# A minibinder for a mycobacterial PE domain protein

The target is a PE domain-containing protein from Mycobacteriaceae.

Target sequence: MANDQQVQVDHDEVKEWARRSDAIHDEFNEALSLIDEAVAEIIAEASKYTENGAPAPIYVNTVEQSKIAAGHLKEQIAKHQQNMKQDSESVLNYSEKVKEEAVESGARVASTDTHVTI

Starting binder: NSFSESFKESDKSFDNALKSLLADFAKEIKDLFKAGAFVLSEEFTEKVTKILDDLEEGVKELFN

The two are predicted to dock like this:
Amino acid sequence: MANDQQVQVDHDEVKEWARRSDAIHDEFNEALSLIDEAVAEIIAEASKYTENGAPAPIYVNTVEQSKIAAGHLKEQIAKHQQNMKQDSESVLNYSEKVKEEAVESGARVASTDTHVTI
Amino acid sequence: NSFSESFKESDKSFDNALKSLLADFAKEIKDLFKAGAFVLSEEFTEKVTKILDDLEEGVKELFN
Repeated sequence: MANDQQVQVDHDEVKEWARRSDAIHDEFNEALSLIDEAVAEIIAEASKYTENGAPAPIYVNTVEQSKIAAGHLKEQIAKHQQNMKQDSESVLNYSEKVKEEAVESGARVASTDTHVTI
Repeated sequence: NSFSESFKESDKSFDNALKSLLADFAKEIKDLFKAGAFVLSEEFTEKVTKILDDLEEGVKELFN
């Protein structure tokens, strides 16, 4: 008889995995905020002695390159977050399908009640 | 339990990737300030270095 290729799924493990995935997603959002704050602090320090609050001319290029680098970092973080979210949704959907099939099989063994409504 | 083991390896990979990206970012910024703009005082360089060190520390704490 051919071996069952279906993965054995522990539904409680899948739920814990999804919960942890959500928590990690929130941690990545916090990292994005910290990156924005660090760049804002660098800009503020570069602007400390200017009259208009803009970065001193000697720092304009360095500040712009810092913003570009932070943008690339944030894009890579966001890509990982999106991939994690898509993977999490796929695993949860598969787990729910397996759970529904198991429940349906169990229900077929149970007696069928006759519904009579007055 | 192959789902749990696959997730744990993927989770470590994300943590390591973020730490590596952040270290590269911090190094890139420090190198830009060393190469491009040095009229400012040691005070400015020290403050930028501290800002970047605090960022790396803050992100590190997210995964503990």

All the structures and binding effects described here come from computational prediction, not from laboratory measurement.

## Along the binder's first helix

Does F7K strengthen, weaken or preserve binding to the target? It weakens it, by this estimate. Phe7, early in the binder's first helix, rests against the target's Trp17. With lysine there, the binder can no longer be placed reliably, perhaps because a flexible, charged chain is a poor substitute for an aromatic ring beside tryptophan. The starting design remains the template, the best design so far and the basis of the next mutant.

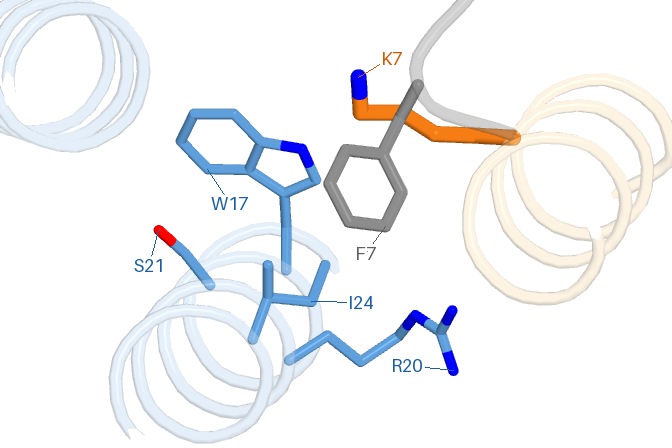
F7K beside the target's Trp17, Arg20, Ser21 and Ile24, with the old side chain in gray, the new one in orange and target residues in blue. In every panel, a dashed line is a polar contact in that particular model; the description keeps to bonds found in a majority of the models.

After L22I, does the binder hold the target more or less avidly? More avidly, the prediction suggests. The binder's Leu22 only grazes the target's Ile35 and Leu73, whereas isoleucine settles against Ile35. Binder Leu18 also gains contact with target Ala31, although binder Phe63 leaves target Phe28. Isoleucine branches closer to the backbone, a shape that may suit this hydrophobic patch better. This mutant becomes the template.

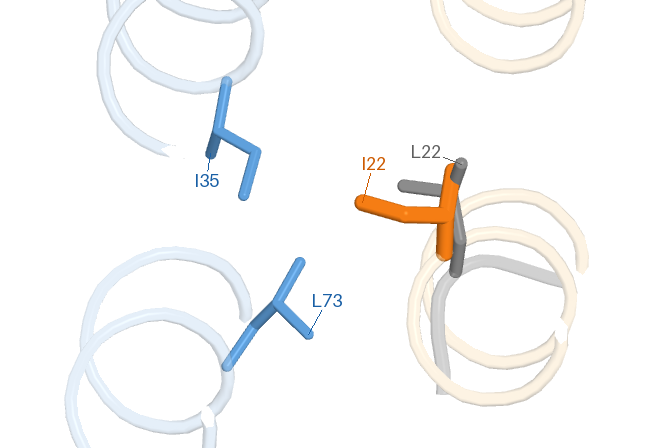
L22I with the target's Ile35 and Leu73.

How does E28I alter the way the binder recognises the target? Predicted recognition worsens. The binder's Glu28 just brushes the target's Ala69, and isoleucine finds no lasting partner. Such marginal contacts do little to explain the result, and the template keeps its glutamate.

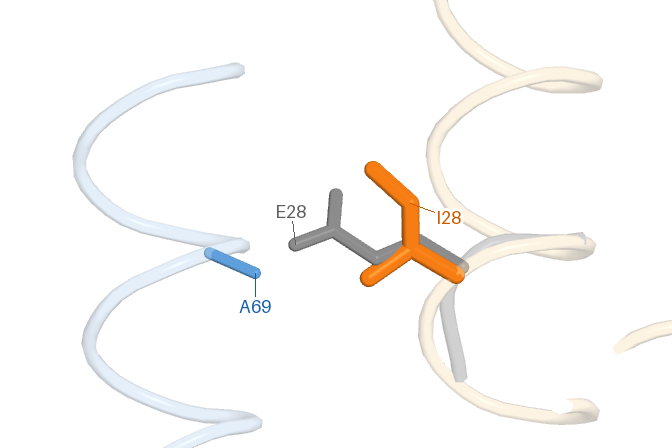
E28I with the target's Ala69.

## Charged and polar positions

Is K47Y expected to enhance or reduce affinity? It is expected to reduce it sharply. Lys47, on the binder's second helix, lies against the target's Glu45, and the tyrosine mutant has no dependable bound arrangement. A pliable, positive side chain plausibly suits that acidic neighbour better than a bulky, neutral ring. The lysine stays.

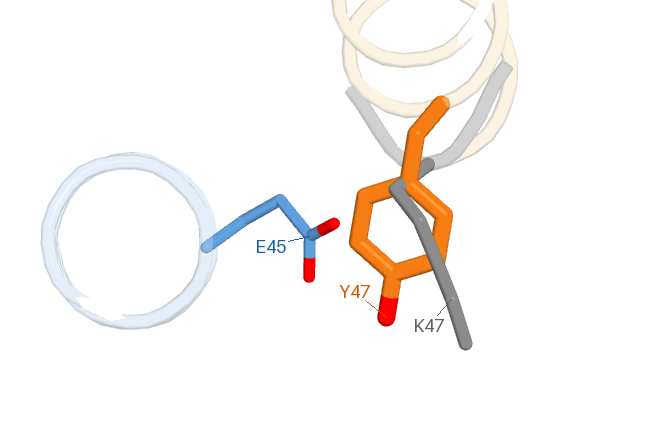
K47Y with the target's Glu45.

What is the best estimate for D15K: stronger, weaker or unchanged binding? Stronger, by this estimate. In the template, the binder's Asp15 puts a negative charge on the first helix close to the target's Glu27. Lysine removes that pairing and leans on the target's Ile24. Relief of repulsion and the new packing could both contribute, and the mutation is carried forward.

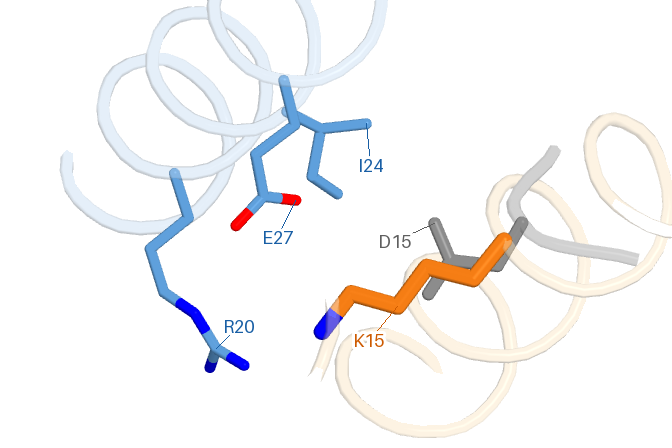
D15K with the target's Arg20, Ile24 and Glu27.

With D11E, does the binder bind more or less avidly? More avidly, according to the model. One turn earlier on the same helix, the binder's Asp11 forms a salt bridge with the target's Arg20 and touches its Ile24. Glutamate keeps the charge and the Ile24 contact, but the salt bridge is not seen in this mutant, so the contacts leave the gain unexplained. Glu11 joins the template.

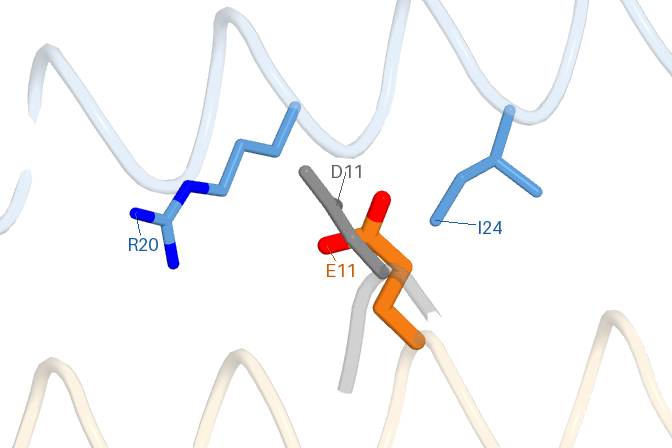
D11E with the target's Arg20 and Ile24.

What does S10Y do to recognition of the target? Predicted recognition becomes far worse. Ser10, on the binder's first helix, has no consistent contact with the target, yet a tyrosine there leaves the binder's placement uncertain. No lost contact accounts for this, though the much larger ring may be hard to accommodate. The serine is retained.

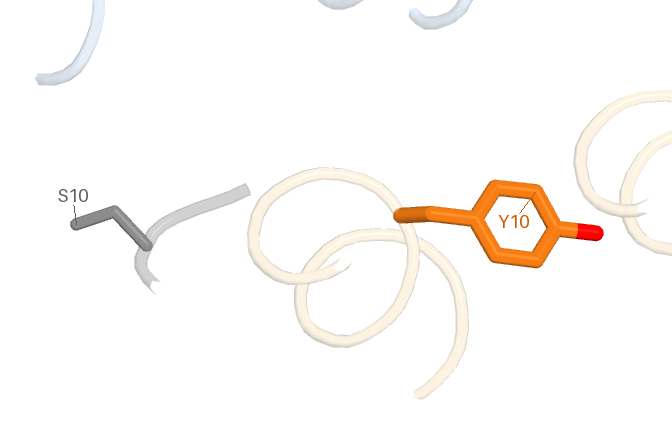
S10Y, with the mutant laid onto the earlier design's pose and no target residue close enough to be drawn.

## The hydrophobic faces of the helices

Should F63V be affinity-enhancing or affinity-reducing? It is expected to be enhancing. At the end of the binder's second helix, phenylalanine and valine both sit against the target's Glu27. The differences appear elsewhere: binder Leu62 now meets that glutamate too, and binder Phe3 reaches target Val91. The smaller side chain may let the binder's ends seat more closely. Val63 goes into the template.

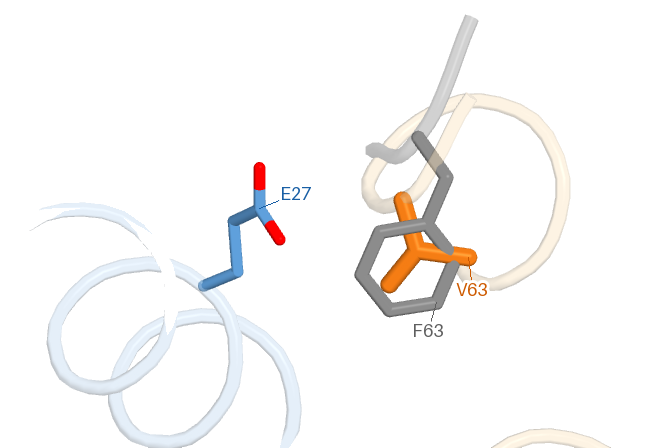
F63V with the target's Glu27.

Would F25V strengthen, weaken or preserve binding? It weakens it greatly, by this estimate. Phe25, on the binder's first helix, covers the target's Ala69, Ala70 and Leu73. Valine no longer reaches Ala70, and binder Leu32 loses touch with target Thr62. The small alanines probably leave room that a broad ring fills and valine cannot, so the template keeps Phe25.

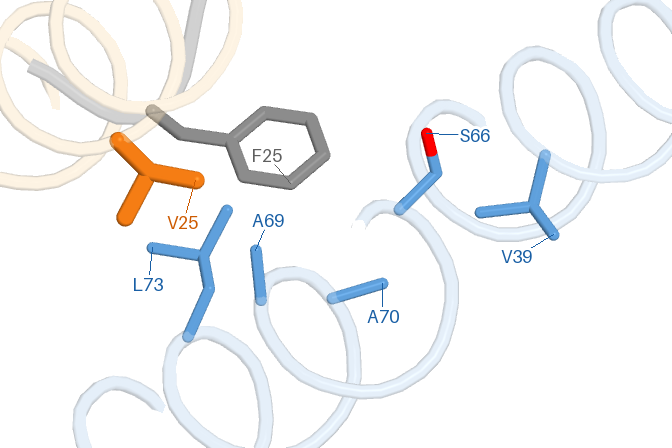
F25V with the target's Val39, Ser66, Ala69, Ala70 and Leu73.

After L21M, is the target bound more or less avidly? Apparently neither, as predicted binding looks about the same. Leu21, on the binder's first helix, rests on the target's Gln76. The longer, more flexible methionine also reaches the target's Ile77 and His80, but touching more of the surface brings no clear benefit. The template is unchanged.

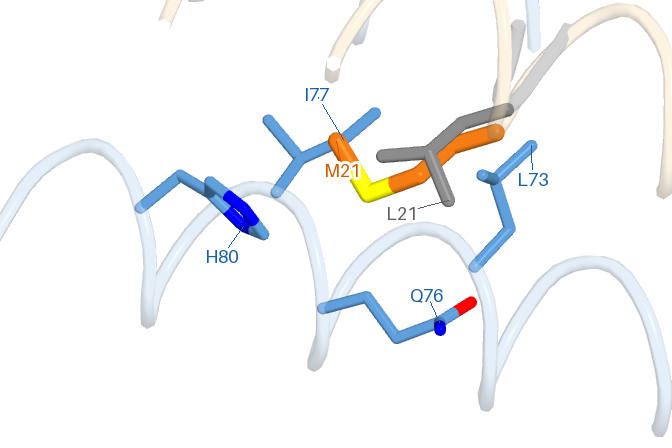
L21M with the target's Leu73, Gln76, Ile77 and His80.

How does L62I change recognition? In the prediction, hardly at all. Near the end of the second helix, the binder's Leu62 lies across the target's Glu27, Glu30 and Ala31. Isoleucine trades Ala31 for the target's Leu34, while binder Leu32 parts from target Thr62. This looks like an even exchange between similar side chains, and Leu62 stays.

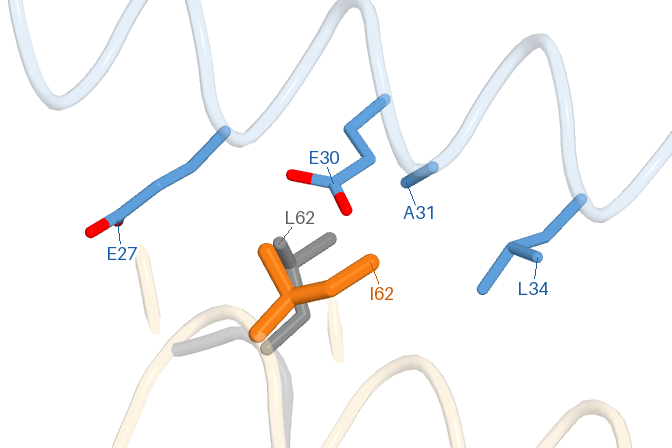
L62I with the target's Glu27, Glu30, Ala31 and Leu34.

Is F44A expected to raise or lower affinity? It is expected to do neither. Phe44, early in the binder's second helix, spans the target's Glu45, Ala46 and Tyr59, of which alanine keeps only Tyr59. Binder Leu32 also loses target Thr62. However, the binder's Phe33 and Leu52 both pick up target Ile42, and Phe33 reaches target Tyr59, so neighbours may be compensating for the missing ring. The mutation is not carried forward.

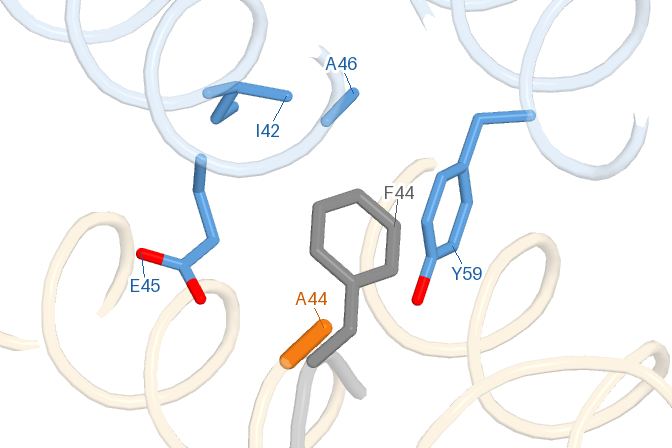
F44A with the target's Ile42, Glu45, Ala46 and Tyr59.

## The middle of the first helix

Does F14K leave binding stronger, weaker or as it was? Much weaker, by this estimate. The binder's Phe14 nestles among the target's Phe28, His80 and Met84. Lysine merely skims Phe28 and His80, and the binder adopts a different pose. This largely aromatic and nonpolar site probably favors a ring and makes a charge costly to bury. Phe14 remains in the template.

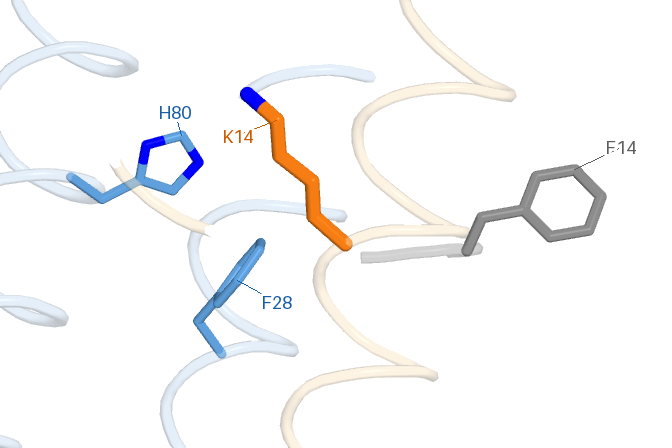
F14K with the target's Phe28 and His80, the old binder laid onto the new pose.

Does I22Q make the binder more or less avid for its target? Far less avid, the model suggests. The binder's Ile22 fits against the target's Ile35, while glutamine makes only a glancing contact with target Leu73. The binder's Leu18 and Leu32 lose the target's Phe28 and Thr62, respectively, although its Ala17 and Leu21 gain target His80 and Leu73. A polar amide seems ill suited to a patch where even the choice between leucine and isoleucine matters. Ile22 is kept.

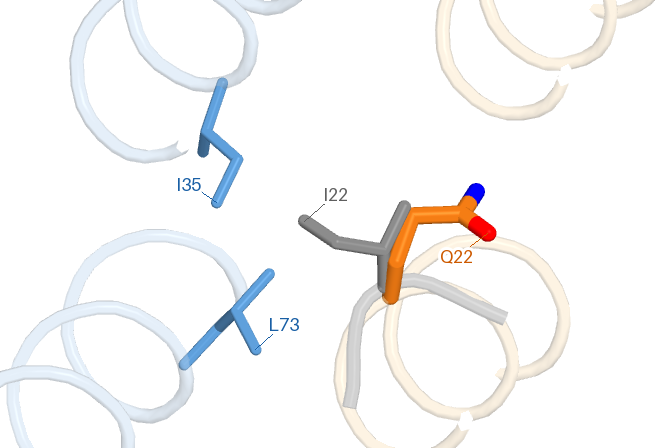
I22Q with the target's Ile35 and Leu73.

How does L21I affect recognition of the target? Modelled recognition worsens. Isoleucine retains the contact that binder Leu21 makes with target Gln76 and adds the target's Leu73 and Ile77, while binder Ile22 also reaches Leu73. These gains do not explain the decline. Since methionine is tolerated here, branching next to the helix backbone may be the problem. The template keeps leucine.

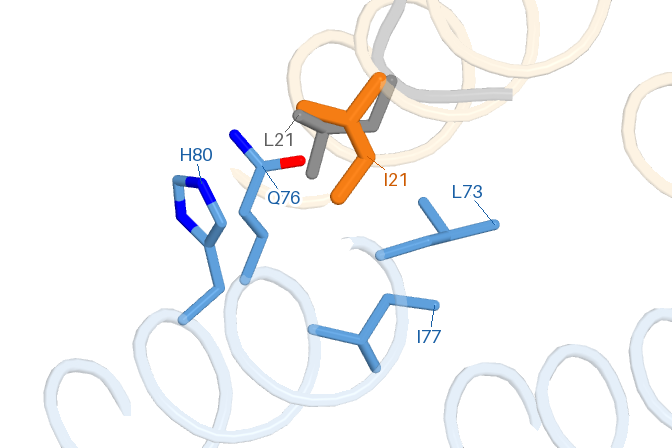
L21I with the target's Leu73, Gln76, Ile77 and His80.

## In and around the connecting loop

Is S41A likely to enhance or reduce affinity? A large reduction is expected. Ser41, in the loop between the binder's helices, makes only light contact with the target's Tyr59, yet the alanine mutant cannot be positioned with confidence. Alanine lacks the serine hydroxyl, which may hydrogen-bond to that tyrosine or help start the second helix. Ser41 stays.

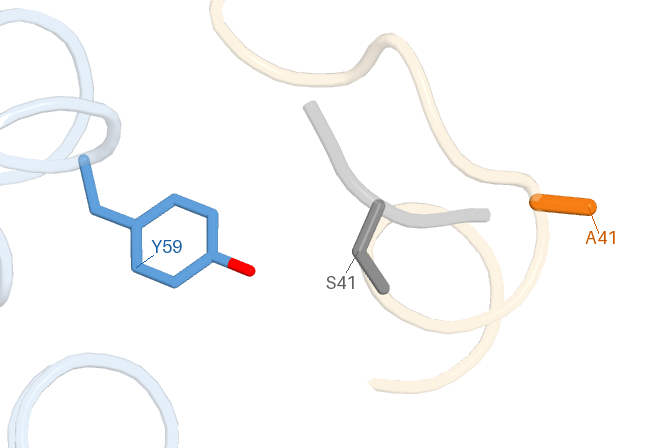
S41A with the target's Tyr59, the mutant laid onto the earlier design's pose.

At a best estimate, does F33L strengthen, weaken or preserve binding? It is predicted to strengthen it. Phe33, late in the binder's first helix, presses on the target's Thr62, which leucine scarcely reaches. Binder Leu32 also leaves that threonine, but binder Phe44 takes it up. Meanwhile, binder Glu43 gains a hydrogen bond to target Tyr49, and binder Ile22 meets target Leu73. The benefit may come from this repacking around a smaller side chain, and the mutation is kept.

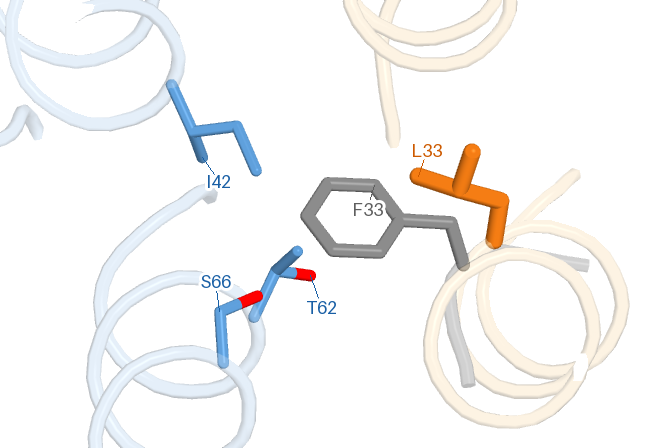
F33L with the target's Ile42, Thr62 and Ser66.

## The interface as a whole

The best design overall is D11E + D15K + L22I + F33L + F63V. It has a confidently modelled interface and is predicted to bind far better than the starting binder.

Final binder: NSFSESFKESEKSFKNALKSLIADFAKEIKDLLKAGAFVLSEEFTEKVTKILDDLEEGVKELVN

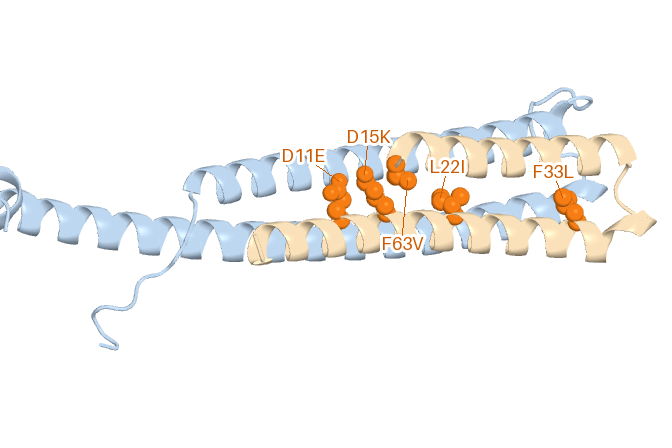
The whole final complex, with the target in pale blue, the binder in pale orange and the side chains that differ from the start as orange spheres.

The predictions favor a binder with a long hydrophobic stripe on its first helix. Aromatic rings suit binder position 7, against target Trp17; position 14, among target Phe28, His80 and Met84; and position 25, over target Ala69, Ala70 and Leu73. Between them, shape matters: binder position 22 does best with isoleucine beside target Ile35, whereas position 21 prefers leucine or methionine. The binder's Leu18, Val48, Ile51 and Leu55 add further nonpolar packing, though no mutant tests them.

Around that core, the predictions favor lysine over aspartate at binder position 15, and glutamate at 11, which does form a salt bridge with target Arg20 in the final complex. They also favor keeping binder Lys47 beside target Glu45, and binder Ser41, which ends up hydrogen-bonded to target Tyr59. At binder positions 33 and 63, leucine and valine respectively do better than phenylalanine.

The changes to avoid in the binder, by these predictions, are charged or polar replacements at 7, 14 and 22, a short side chain at 25, tyrosine at 10 or 47, and isoleucine at 21 or 28. Extra contacts alone do not promise better predicted binding, and a residue that hardly meets the target is not necessarily free to change.